A tryptophan, next to two phenylalanines in a loop among helices, is the most distinctive residue of this site on a PA2169 family four-helix-bundle protein from Sphingobacterium. The binder was a nanobody, numbered here sequentially along its chain. All structures and outcomes were predicted rather than measured, and real binding may differ.

Target sequence: MDAVKKTVDLTNQLIGINNDRQTWYTKALNELTGIENLDLKSILEELLEQAKKFANELSPFVVINGQEPATNTTISGRFQFFWSDIRSTLAQLERKQLLVECEQIENTTRDLYKNVLDHAPHLSDKLVTVLQTQVEIHHMSYEKIHALK

Starting nanobody: QVQLVESGGGLVQPGGSLRLSCAASGFTFSTSSMGWFRQDPGKEREFVAALRISLGATAYADSVKGRFTISRDNAKNTLYLQMNNPKPEDTAVYYCARIENYFPSPEPEDWDYWGQGTQVTVSS

Folding the sequences together gives this model.
Amino acid sequence: MDAVKKTVDLTNQLIGINNDRQTWYTKALNELTGIENLDLKSILEELLEQAKKFANELSPFVVINGQEPATNTTISGRFQFFWSDIRSTLAQLERKQLLVECEQIENTTRDLYKNVLDHAPHLSDKLVTVLQTQVEIHHMSYEKIHALK
Amino acid sequence: QVQLVESGGGLVQPGGSLRLSCAASGFTFSTSSMGWFRQDPGKEREFVAALRISLGATAYADSVKGRFTISRDNAKNTLYLQMNNPKPEDTAVYYCARIENYFPSPEPEDWDYWGQGTQVTVSS
């Protein structure tokens, strides 16, 4: 497989899942109300900003190879289509159920980063360094979700 | 291993009702997305409905919205499709499908496990 194609494909998968994280946390934050949820809101805002930063840091590795970074979620059509009435769904969720869903999205994110890093010999040293830094930062934030469960 | 076993298909009259079931085993039901697709002979599978089990969030194809209801019983690891007011164009083989640990998709190629299918025939 062409090393450039593999780099672009794997990097776009990570951009895509970070776009999914942004969409999810934006919608969750729009529905989260009440002073009893300020701690959760703070953590979700952190995860939203982290996802934005991660996608932005990855985009150059796609552009430098003459390709366009993913501009939608990996499932952007799925997310918009299936979650068109997400406000009603989120408004009915208990805090614990919301935390479980956040944990599942972050688990999937962690697993995708691990899969991409398993291909490290085919990736530039600069990209691998960026990915390893993102994984470390993500792990610290992920543990905050666990602490709230 | 993973199994999806559909049941409840058969012949139904227009304006009647039918409930399809999909018994799931061999995976964590509660963190998966489940869905129903249907297929006419010689055509590709068409999205019908999906459910993100953990959230209880649902989505429907426009052609079935208001007539079909997707639901689940977490205690039985079972997915349902309640088909109210079926029309002759709803005649198809109905398939249960799963995506492990992520959001559902209207695209058949994104689903990683499929049942055997059950025939639904809406008489004229």

## Candidate 1

Asn101→Ser/Ser105→Gln changed CDR3, where Asn101 had a backbone hydrogen bond to target Thr108 and Ser105 rested against target Arg78. The model said the pair strengthened the interface, and it was kept.

Ser101 only grazed Thr108, while Gln105 stayed against Arg78. The pose shifted, and binder Tyr102 traded its hydrogen bond with target Asp20 for one with Glu101, which may explain the gain.

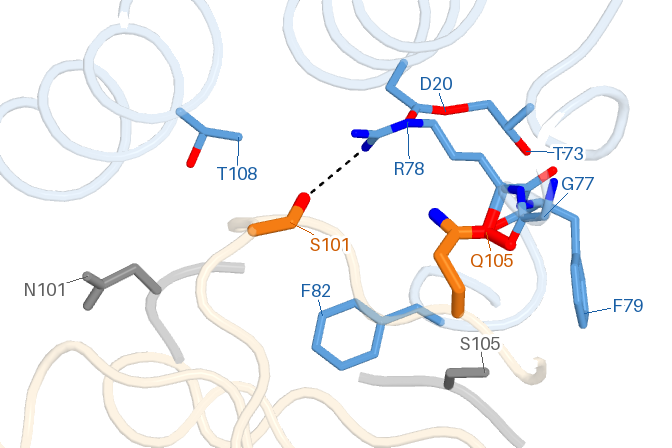
Asn101→Ser/Ser105→Gln near target Arg78 and Thr108, with old side chains gray, new ones orange and target residues blue. In every panel, a dashed line is a polar contact in that particular model; the description keeps to bonds found in a majority of the models.

## Candidate 2

In Thr31→Asn/Leu55→Ile, the CDR1 threonine had brushed target Val100 and Gln104, and the CDR2 leucine had packed against Thr89, Leu93 and Glu101. Applied to the best design so far, the edits strongly favored predicted binding, and both were carried forward.

Asn31 settled against Gln104, Ile55 kept the leucine's partners, and binder Ala57 gained contact with Thr89. A longer polar side chain at 31 or a better-fitting shape at 55 could have been responsible.

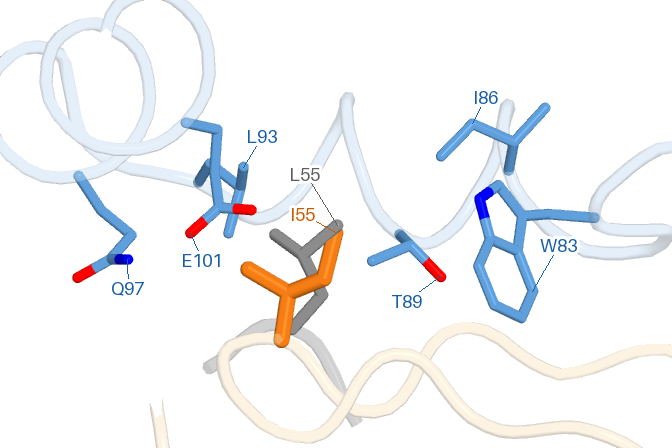
Leu55→Ile beside target Thr89, Leu93 and Glu101.

## Candidate 3

Ser33→Ala/Ile55→Val trimmed a CDR1 serine lying against target Trp83 and the isoleucine touching Thr89, Leu93 and Glu101. The probable effect was a large impairment, so the pair was dropped.

The model could not place this binder with confidence. Losing a hydroxyl or a methyl may have loosened the fit, but no contacts were available to check this.

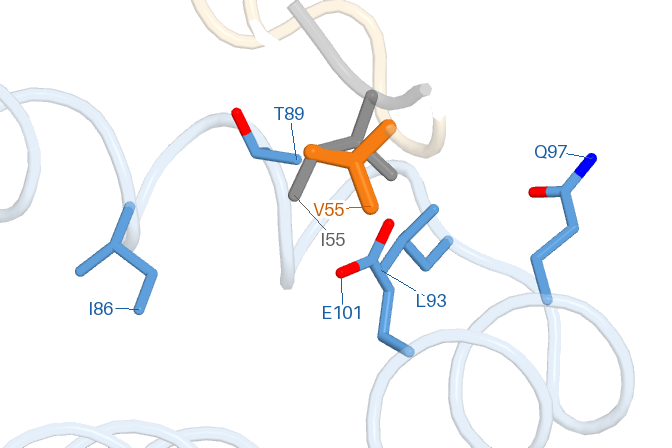
Ile55→Val near target Thr89, Leu93 and Glu101.

## Candidate 4

Tyr102→Phe/Phe103→Trp altered neighboring CDR3 aromatics. Tyr102 had hydrogen-bonded to target Glu101 and packed against Gln104 and Ile105, while Phe103 nestled among Ile17, Asp20, Trp24, Phe82 and Ile105. Modelled binding was much worse, and neither edit was kept.

Phe102, lacking the hydroxyl that had bonded to Glu101, now lay against Trp24, Trp83 and Glu101, with a backbone hydrogen bond to Trp83. Trp103 touched only Asp20 and Phe79, suggesting that the larger ring did not fit the hydrophobic pocket.

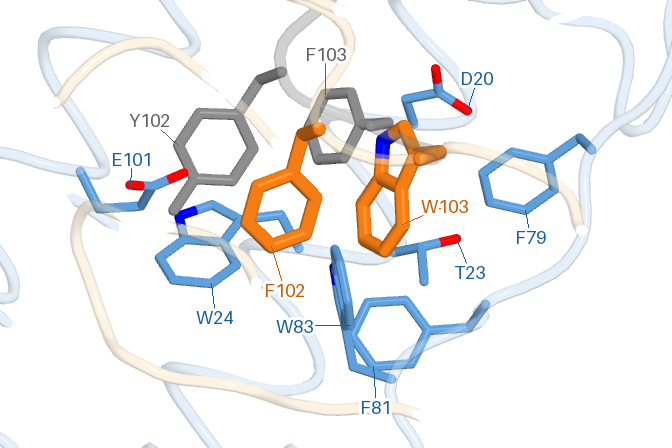
Tyr102→Phe/Phe103→Trp among target Asp20, Trp24, Phe79, Trp83 and Glu101.

## Candidate 5

Ala59→Val/Gln105→Ser enlarged a CDR2 alanine resting on target Trp83 and reverted a glutamine that by now only skimmed Asp20 and Phe81. Predicted recognition improved, making this the best design so far.

Val59 reached Phe81 and Phe82 as well as Trp83, whereas Ser105 stayed at the margin. Extra nonpolar surface against the aromatic loop was the likelier cause, though valine was not tested alone.

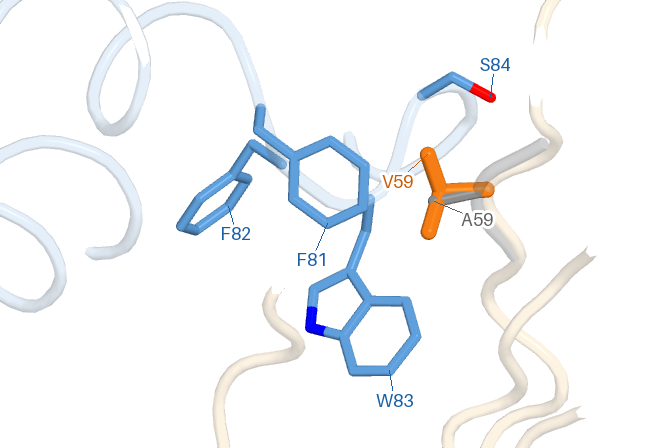
Ala59→Val against target Phe81, Phe82 and Trp83.

## Candidate 6

Pro106→Met/Asp110→Trp replaced a CDR3 proline packed on target Phe81 and an aspartate in faint contact with Arg78. The model said the interface was about as strong as before, and the edits were not adopted.

Met106 touched Arg78 and Phe81, and Trp110 reached Gln13 and Ile75. These positions seemed tolerant, but added contact brought no evident benefit.

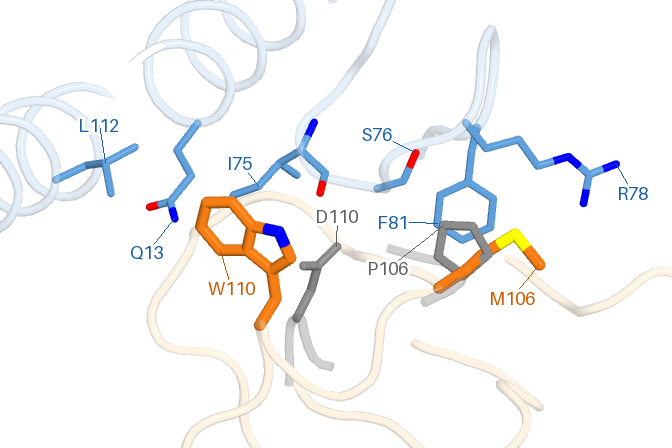
Pro106→Met/Asp110→Trp near target Gln13, Ile75, Arg78 and Phe81.

## Candidate 7

Ile55→Phe/Ser101→Gln enlarged the isoleucine on target Thr89, Leu93 and Glu101, and the serine grazing Thr108. Applied to the best design so far, the pair strongly disfavored predicted binding and was discarded.

Phe55 additionally reached Trp24, Ile86 and Leu90, but binder Ala57 lost Thr89, and Gln101 made only glancing contacts. The ring may have wedged CDR2 out of position, although the glutamine could also have contributed.

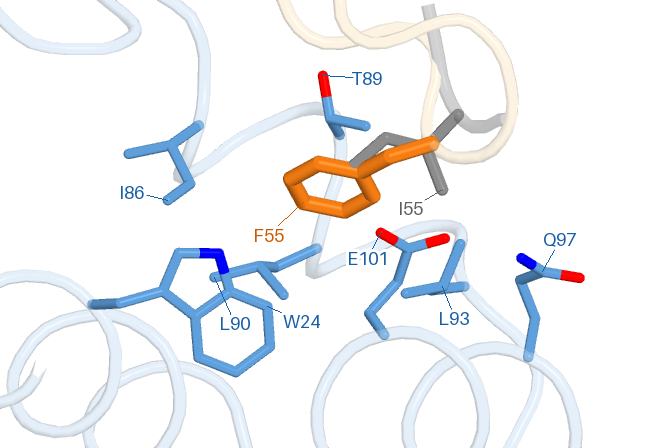
Ile55→Phe among target Trp24, Ile86, Thr89, Leu90 and Leu93.

## Candidate 8

Leu51→Ile/Phe103→Asp changed a CDR2 leucine at the edge of target Trp83 and the phenylalanine in the pocket lined by Ile17, Trp24 and Phe82. A severe impairment was predicted, and the pair was set aside.

No reliable complex emerged. Aspartate would put a charge among hydrophobic side chains and near target Asp20, making it the likelier culprit.

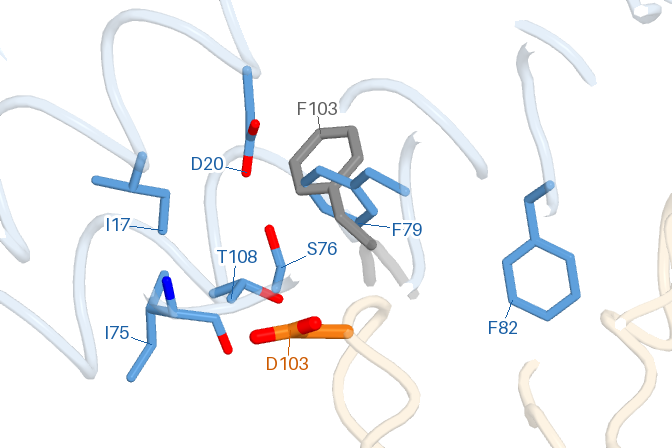
Phe103→Asp near target Ile17, Asp20 and Phe82.

## Candidate 9

Ser101→Phe/Tyr102→Asn replaced the serine skimming target Thr108 and the tyrosine that engaged Glu101, Gln104, Ile105 and, through its backbone, Thr108. The model returned greatly impaired binding, so the best design so far stood.

The binder's placement was uncertain. Asparagine probably lacked tyrosine's reach and packing surface, and bulk at 101 may have added strain.

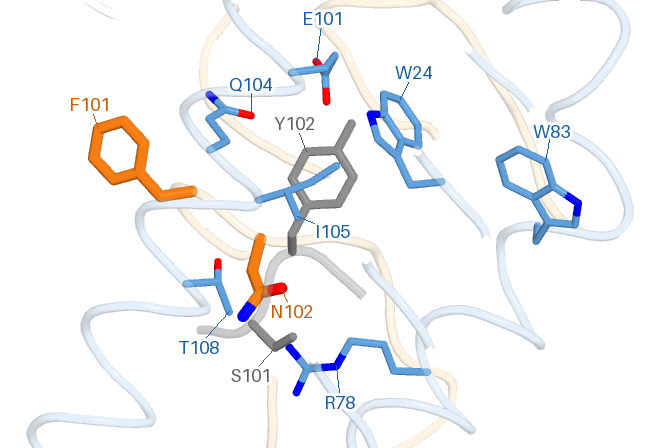
Ser101→Phe/Tyr102→Asn near target Glu101, Gln104, Ile105 and Thr108.

## Candidate 10

Ser101→Val/Ser105→Phe put hydrophobic side chains where serines had lightly touched target Thr108, and Arg78 and Phe81, respectively. Predicted recognition was far poorer, and both serines stayed.

Val101 still only brushed Thr108. Phe105 lay on Arg78, but binder Pro104 lost Phe81, hinting that the loop was disturbed.

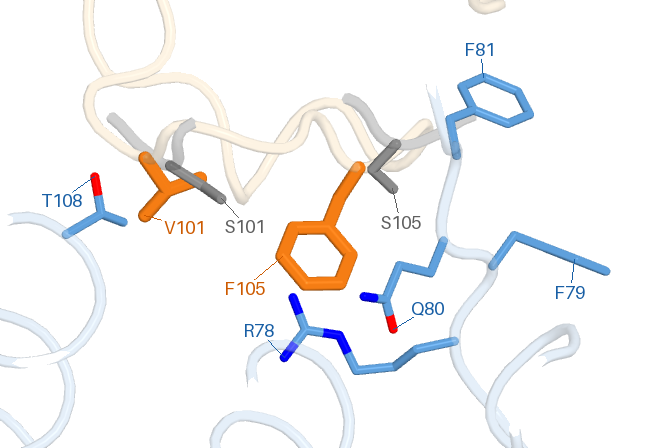
Ser101→Val/Ser105→Phe near target Arg78, Phe81 and Thr108.

## Candidate 11

Ser101→Tyr/Ser105→Trp replaced the same serines, on the fringes of target Thr108, Arg78 and Phe81. The model said this greatly weakened the interface, and it was not retained.

Tyr101 gained nothing, while Trp105 packed against Gly77, Arg78 and Phe81. Elsewhere, binder Phe103 lost Trp24 and Thr58 lost a hydrogen bond to Asp85. Bulk at the rim apparently cost more central contacts.

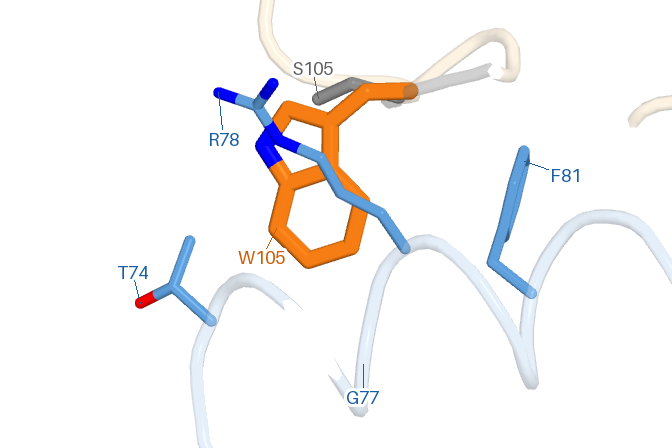
Ser105→Trp near target Gly77, Arg78 and Phe81, with the old binder laid onto the new pose.

## Candidate 12

Phe103→Lys/Pro104→Tyr exchanged the phenylalanine amid target Ile17, Trp24 and Phe82, and a proline lying on Phe81 and Trp83. Applied to the best design so far, the edits heavily disfavored modelled binding and were dropped.

There was no dependable structure to inspect. Like aspartate, lysine would be costly to bury in that pocket, and removing proline may have loosened the loop.

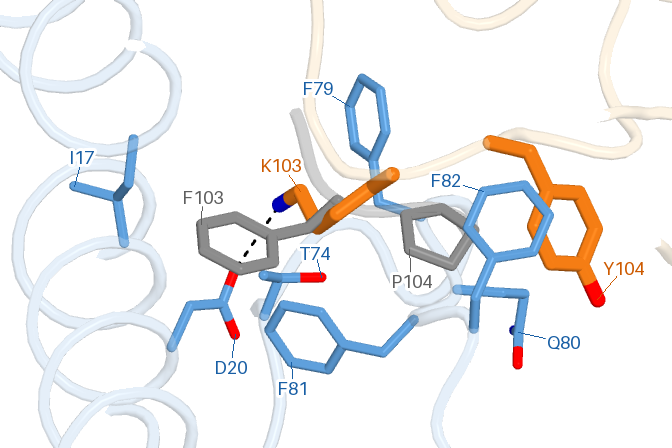
Phe103→Lys/Pro104→Tyr near target Ile17, Asp20, Phe81 and Phe82.

## Candidate 13

Ala50→Glu/Ala57→Ile changed two CDR2 alanines that sat against target Trp83, with Ala57 also touching Thr89. The probable result was a major impairment, and the alanines remained.

The model found no convincing arrangement. Alanines lying so close to a tryptophan may have left little room for anything larger, especially a charged group.

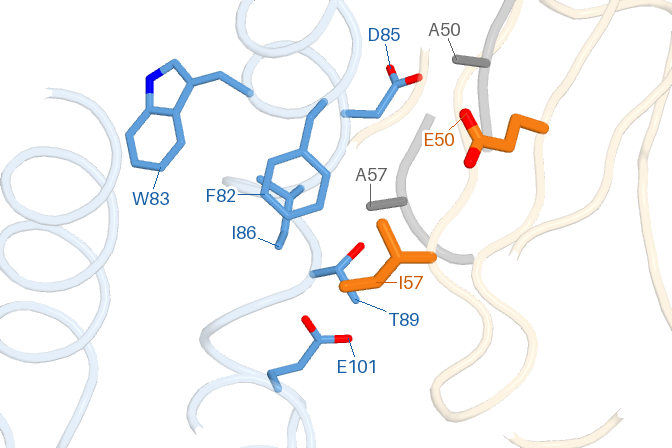
Ala50→Glu/Ala57→Ile around target Trp83 and Thr89.

## Candidate 14

Leu51→Ile/Tyr102→Asn combined edits to the leucine bordering target Trp83 and the tyrosine spanning Glu101, Gln104, Ile105 and Thr108. Modelled binding fell sharply, and the pair was rejected.

The complex could not be confidently predicted. Losing tyrosine was the plausible cause, though Ile51 had also appeared only in much poorer designs.

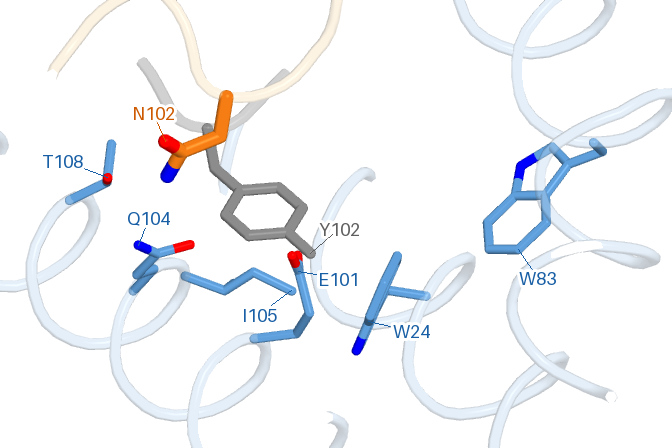
Tyr102→Asn near target Glu101, Gln104 and Ile105.

## Candidate 15

Tyr102→Ser/Pro104→Tyr replaced the tyrosine bonded to target Glu101 and the proline against Phe81 and Trp83. Predicted recognition was much poorer than in the best design so far, which was retained.

No trustworthy pose resulted. Serine kept a hydroxyl but probably could not carry it to Glu101, and tyrosine at 104 may have crowded the aromatic loop.

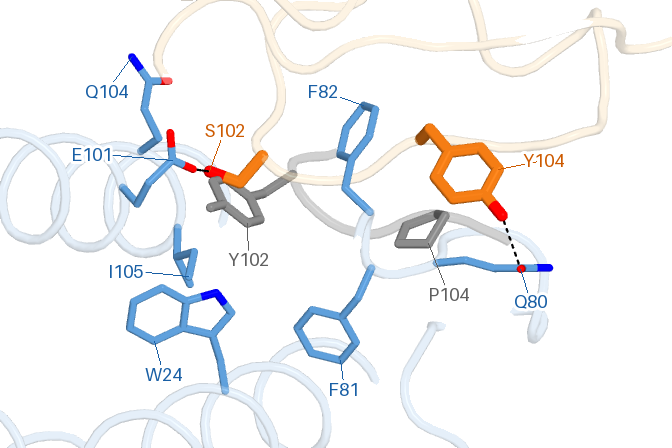
Tyr102→Ser/Pro104→Tyr near target Phe81, Phe82, Glu101 and Ile105.

## What the target wants

Candidate 5 was the best overall, with a confidently modelled interface and far better predicted binding than the start. Its net edits were Thr31→Asn/Leu55→Ile/Ala59→Val/Asn101→Ser.

Final nanobody: QVQLVESGGGLVQPGGSLRLSCAASGFTFSNSSMGWFRQDPGKEREFVAALRISIGATVYADSVKGRFTISRDNAKNTLYLQMNNPKPEDTAVYYCARIESYFPSPEPEDWDYWGQGTQVTVSS

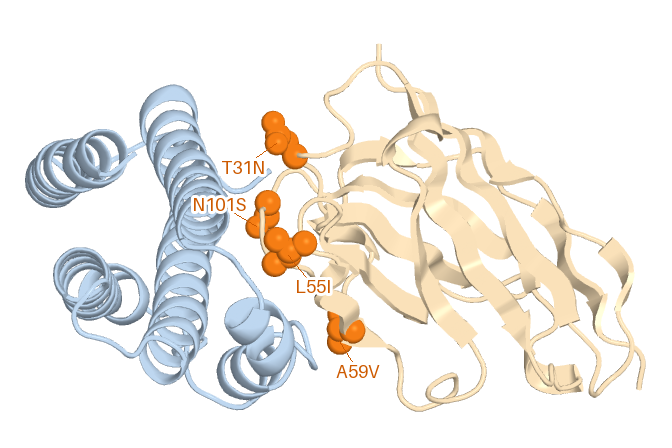
The final complex, with the target pale blue, the binder pale orange and side chains differing from the start as orange spheres.

The predictions favored a close fit around the target's Phe81, Phe82 and Trp83, supplied by small binder residues at 33, 50 and 57, valine at 59, Phe47 and Pro104. They favored phenylalanine at 103 for the hydrophobic pocket and a medium aliphatic side chain, preferably isoleucine, at 55 against target Leu93.

The polar contacts were never edited in isolation, but the favored design met target Glu101 with a salt bridge from Arg52 and hydrogen bonds from Ser54 and Tyr102. Binder Asn31 bonded to Gln104, and Thr58 to Ser84 and Asp85.

Because edits came in pairs, individual preferences remained inferences. On that footing, the predictions favored serine at 101 and 105, and argued against large hydrophobic groups there, charge at 50 or 103, a larger ring at 103, and replacing Tyr102.